Binder substitutions against a DUF4262 domain-containing protein

The surface this binder covers is made largely of loops, with neighbouring helices and strands. It offers prolines, a leucine and aromatic rings, interspersed with polar and charged side chains. It belongs to a DUF4262 domain-containing protein from Actinomycetes, and the sequence shown may be one domain of that protein.

Target sequence: MLLPPVRAPCGRPGRTRRPHSRERDRPRLARDVCRSRDEAPADWAYSISLWHTLRSPEVCIFGLRVETMMSVLNVAGREIRNGHLLGSDQRRDDILNGYSVAVRPVHPSWYRSFFGAGIDFYQAPLFPIMHLFWPGKAGRFPWDDRAQEYCRASQPQLWSSKNETRVCNVERCGGVRQLRGW

Starting minibinder, 93 residues: DDLDLDDPDDFEFIYVNSGEKNNSRAVIYDKDGKVHVIIEFDFDDDDDDDEDEERFERLRWFAIWTMRHFGFDRIEVFFDNGDRVVFRRRRRR

Folding the sequences together gives this model.
């Protein structure tokens, strides 16, 4: 059984607990609607509701095929529901078959660039996000100078401030919000 | 693990009623106390106000989480009704 896509609050384990007054207004599953145009380095996916329902950071991942990213989010969500929270600087071998993934927090300066549906759901850019990084050939993560170009380019290092890494046009990256309506 | 997130006595939350109405925004100050990030957002007050206590608790825990992970000095949230909430480390005695 796969967890539903966890970009919306109705998914499991990210399902919202009933203590809230209006579940009819729970957002639909936020899809991977933010397409890589000129500013985003690759497709990405993230959960929306783990913070609301389980007080776990939301989880994001970049640069894999959509079905793979959704599977990773489903596995991570299941582990979180079972009490195995993601910690900063953690390495996990139980999330992506055959690979170790690394966990890093997302700096708030990136929230409008990639997480507009989360901002809409929480009605403020005030929710924690953990970023899962996957390794390329020879187990090299994007911060290794020897990592393959796609591994580095498709997985932006979101734990660093946007101002320290590179100036990005926030309005163009924020096009996720405009594309969400499709 | 709750170790770093379960020490609420290191943090305080200050509600300020300023009366000045502007766009909603979160202002995050770096470890040196300077403005680091400003994130504008739209606040839709259609939600049931009876459930604001859980929403505020989520904001409180997020503020603790992010200040610990990134070393921010404080976070100020301005709402378009003029209210302001400040999250910062409590001064030790």

All structures and changes in binding described here are computed, not measured. Each candidate is made from the current lead, the best design so far, and compared with it.

At the start, the binder's first helix sets R58 against target W51, H52 and R55, F62 against target L126, F127 and P128, and W65 and F70 around target P105. Its third strand and the following loop bring H36, V37, I39 and F41 to the region around target P108 and P125.

1. On this prediction, R58F would make binding much weaker. In the binder's first helix, arginine lies against target W51, H52 and R55. Phenylalanine keeps H52 and R55 but loses W51, and the binder shifts. A rigid ring apparently cannot replace a long, flexible, charged side chain here.

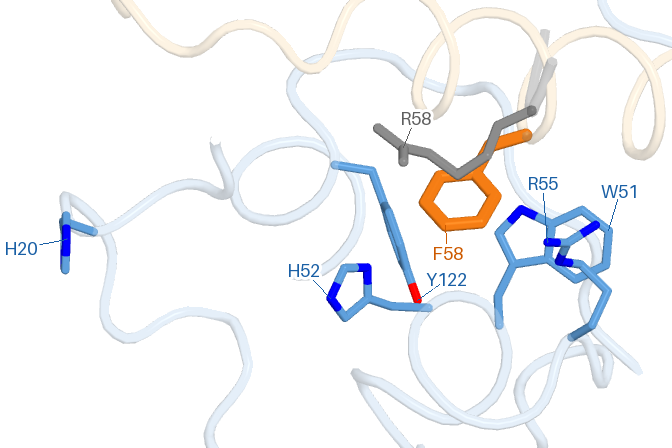
R58F is shown near target W51, H52 and R55, with the old side chain in gray, the new one in orange and target residues in blue. In every panel, a dashed line is a polar contact in that particular model; only those that persist from model to model count as bonds in the text.

2. The predicted affinity of the D44L variant, set against the current lead, comes out about even. This loop aspartate only grazes target Q123, whereas leucine rests against it and forms a backbone hydrogen bond. The binder moves, however, and its H36 loses a backbone hydrogen bond to target N163. Gain and loss may cancel, and the substitution is not kept.

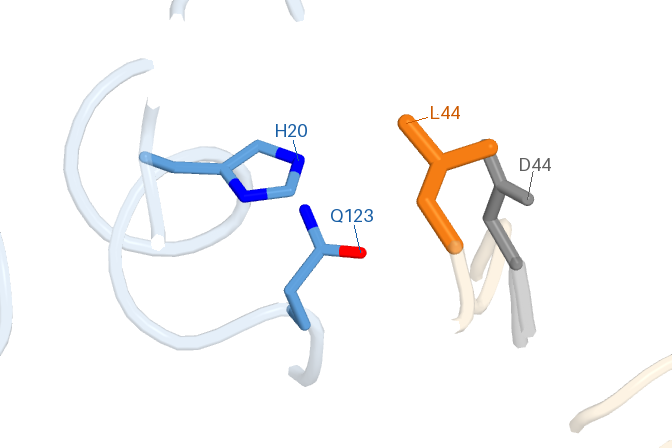
D44L is shown with target H20 and Q123.

3. The modelled complex with the binder bearing F41D is likely far looser than with the current lead. The loop phenylalanine covers target Q123, A124 and P125, while aspartate merely brushes target R112. Binder F43 takes over A124 and P125 in a shifted arrangement, but this seems not to make up for trading a broad nonpolar ring for a small charged group.

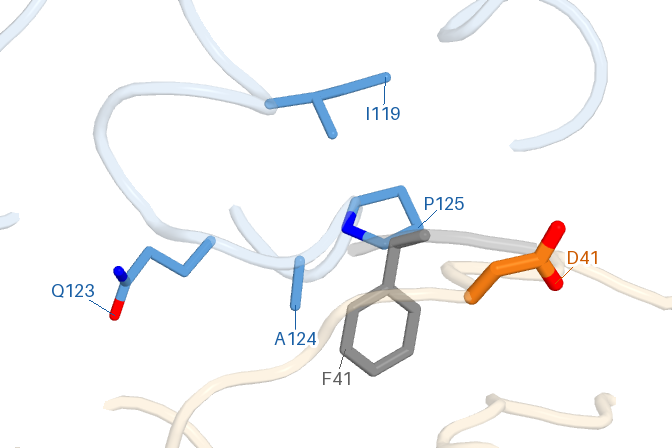
F41D is shown with target I119, Q123, A124 and P125.

4. Judged against the current lead, the I39R+F72L variant's predicted hold on the target is looser. In the third strand, isoleucine touches target P108, R112 and P125, whereas arginine hardly reaches the like-charged R112. Leucine at loop position 72 gives up target H107 and P108. The binder also resettles, and its H36 loses hydrogen bonds to target H107 and S161. Either substitution could be responsible.

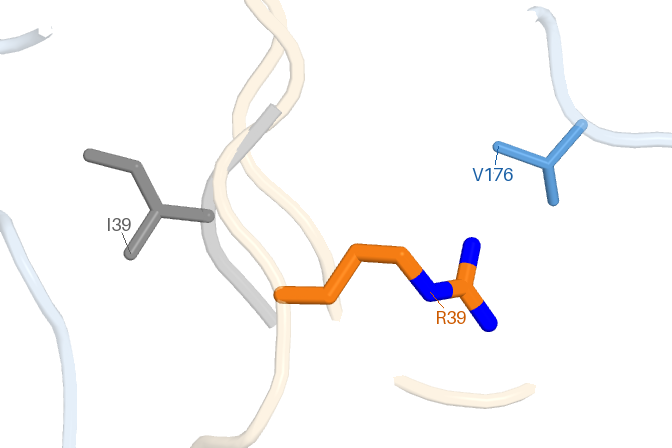
I39R is shown near target V176, with the old binder overlaid on the new pose.

5. R58A probably makes a worse binder, by this computation. Alanine loses target H52 and only skims W51 and R55, and binder F41 slips off target Q123. Since both a small side chain and an aromatic one fall short, arginine's combination of reach and a flat, charged tip plausibly suits this patch.

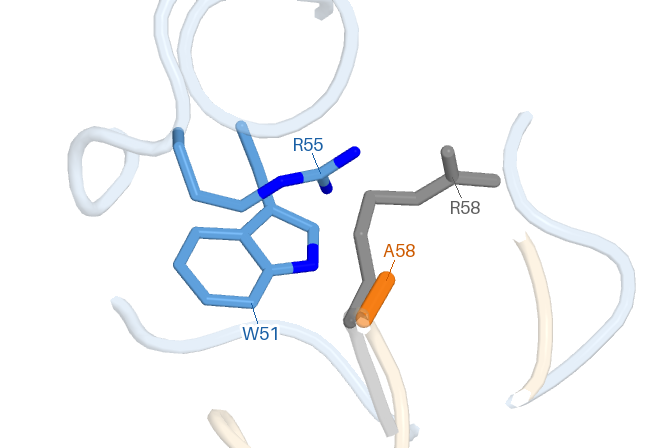
R58A is shown with target W51 and R55, the old binder superimposed on the new pose.

6. According to the prediction, the V37L variant binds the target worse than the current lead. Leucine in the third strand keeps valine's contact with target S109 and adds P108. Meanwhile binder I39 loses target P108 and R112, and binder H36 loses its backbone hydrogen bond to target N163. The longer side chain seems to gain its contact by displacing its neighbours.

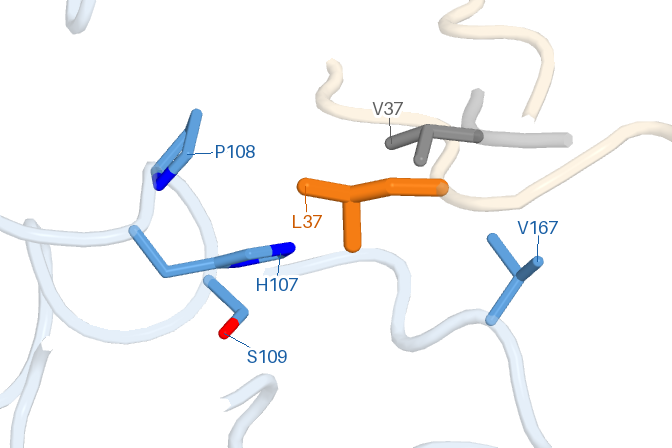
V37L is shown with target H107, P108 and S109.

7. On this prediction, D1E+F62L would make binding much weaker. Binder D1, in a loop, has no stable target contact, while helical F62 sits against target L126, F127 and P128. Loss of the ring is the likelier cause, but the substitutions are not tested separately, and the variant cannot be placed reliably enough to read its contacts.

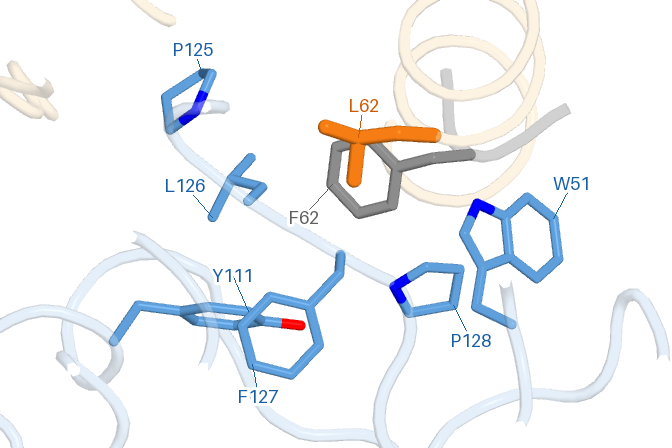
F62L is shown with target residues including L126, F127 and P128.

8. The computed affinity of the E51T+F72L variant comes out far behind that of the current lead. Position 51 in the first helix loses target H20, and loop position 72 again loses target H107 and P108. As the binder moves, its R58 also leaves target R55. Both candidates containing F72L fare badly, which casts suspicion on it without isolating it.

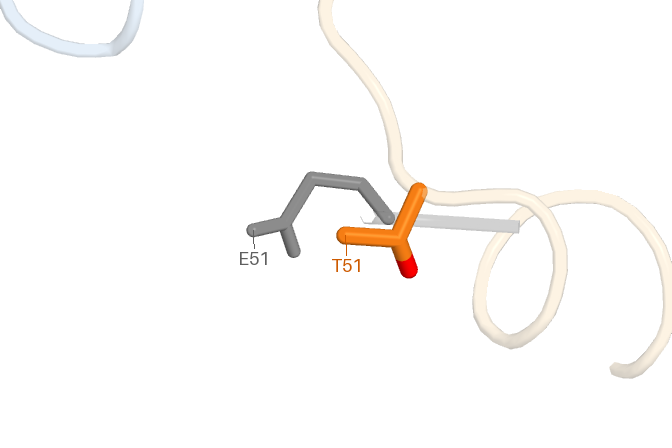
E51T is shown with the old binder overlaid on the new pose and no target residue near enough to draw.

9. With E40I, the modelled complex is likely looser than with the current lead. Glutamate in the third strand has only a glancing contact with target R112, while the shifted variant makes a backbone hydrogen bond to it. These contacts do not explain the decline, though removing a negative charge near an arginine may contribute.

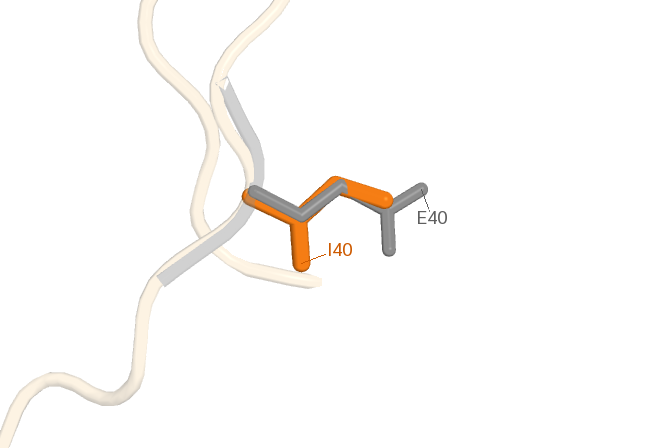
E40I is shown with the old binder superimposed on the new pose, without any target residue in drawing range.

10. Judged against the current lead, the D45G+L59I variant's predicted hold is firmer. Loop position 45 goes from no lasting contact to a light touch on target Q123, and helical position 59 meets target L126 both before and after. So small a change in contacts leaves the gain unexplained. Glycine may relax the loop, or isoleucine may fit more snugly. Both substitutions are carried forward in the new lead.

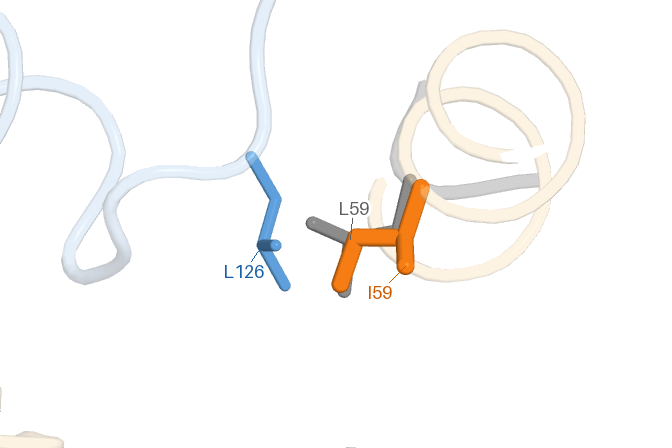
L59I is shown with target L126.

11. A26L is predicted to give a worse binder than the current lead. Alanine in the second strand scarcely reaches target P125 and L126, and leucine lies against both. The added contact does not account for the result, although a larger side chain might crowd this part of the interface or the binder's own core.

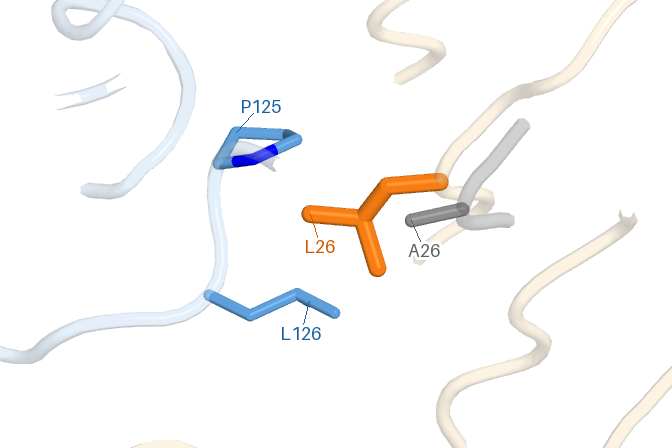
A26L is shown with target P125 and L126.

12. According to the prediction, the V37I+E57L variant binds worse than the current lead. Isoleucine in the third strand adds target H107 and P108 to S109, while position 57 in the first helix loses its faint contact with target R55. The binder shifts. Extra bulk on the strand or a lost charge attraction could each be the cause.

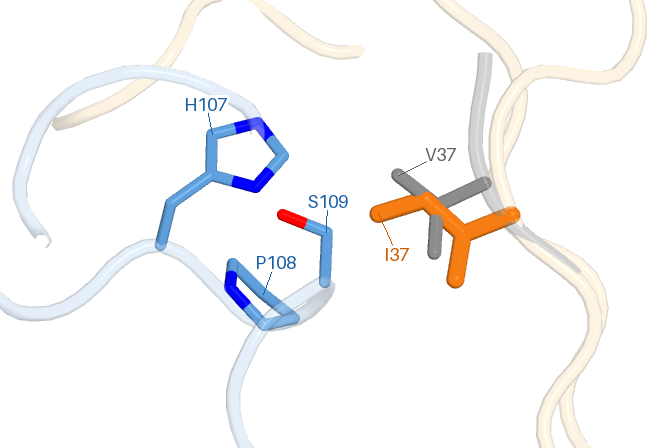
V37I is shown with target H107, P108 and S109.

13. On this prediction, I28T+V37I would make binding much weaker. The smaller, polar threonine in the second strand lets go of target P108, while isoleucine at binder position 37 touches target H107 as well as S109. Binder H36 loses its hydrogen bond to target H107, and binder I39 leaves target R112. Blame cannot be divided, but every candidate that enlarges V37 has fallen behind.

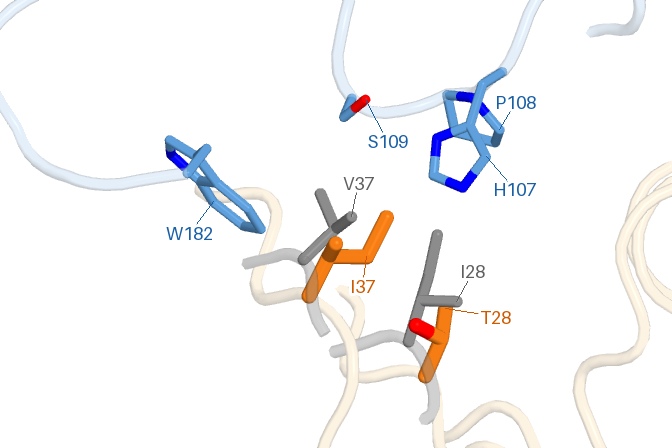
I28T and V37I are shown with target H107, P108, S109 and W182.

14. The predicted affinity of the H36E variant, set against the current lead, comes out ahead. In that lead, this third-strand histidine hydrogen bonds only to target H107. Glutamate rests against H107, hydrogen bonds to target S161 and N163, and restores the backbone bond to N163. Its carboxylate likely suits these hydroxyl and amide donors well enough to outweigh binder I39 losing target R112. H36E joins the lead.

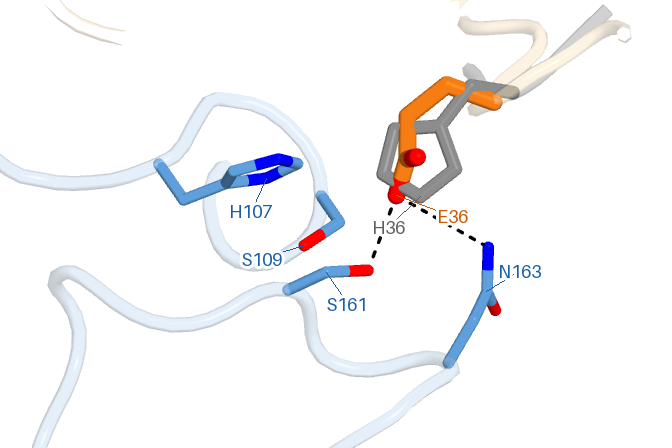
H36E is shown with target H107, S109, S161 and N163.

15. The modelled complex with the binder bearing D44L+T66V is likely looser than with the current lead. Loop residue D44 now has a backbone hydrogen bond to target Q123, which leucine exchanges for a marginal contact with target G14. Valine in the first helix engages target P108 more fully than threonine does. D44L is neutral in the starting design but may cost more in this setting, though T66V cannot be excluded. Neither is kept.

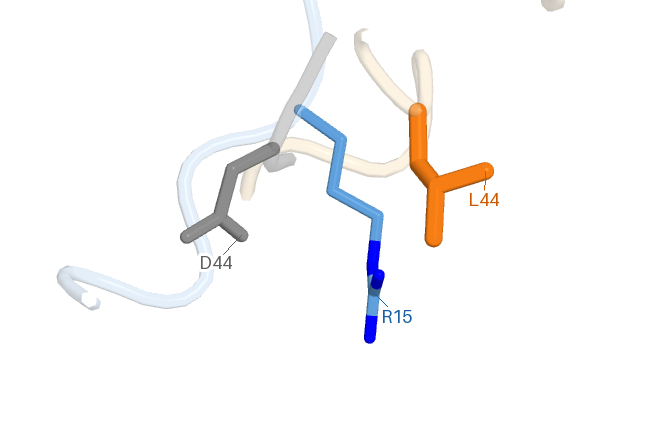
D44L is shown near target R15, with the old binder overlaid on the new pose.

The best design overall is candidate 14, which carries H36E+D45G+L59I and is predicted to bind far better than the start, with a confidently modelled interface.

Final sequence: DDLDLDDPDDFEFIYVNSGEKNNSRAVIYDKDGKVEVIIEFDFDGDDDDDEDEERFERIRWFAIWTMRHFGFDRIEVFFDNGDRVVFRRRRRR

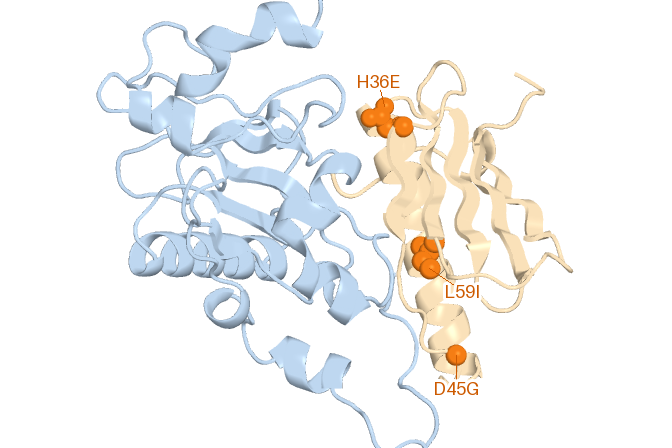
The whole final complex is shown with the target in pale blue, the binder in pale orange and side chains that differ from the start as orange spheres.

The predictions favor a binder that covers this target's prolines and their neighbours with aromatic and branched nonpolar side chains. Binder F41 on target A124 and P125 has direct support, while the evidence for binder F62, F72, I28 and I39 comes from paired substitutions. Binder W61, W65, H69, F70 and V77 also line the interface but are untested.

Around this nonpolar centre, the predictions favor arginine at binder position 58 against target W51, H52 and R55, and a hydrogen bond acceptor such as glutamate at binder position 36 facing target S161 and N163. They also favor binder G45 and I59 taken together, and keeping binder E40. They count against shrinking the contacting aromatic residues, putting polar groups on the nonpolar patch, and enlarging binder A26 or V37, where extra contact comes with weaker predicted binding.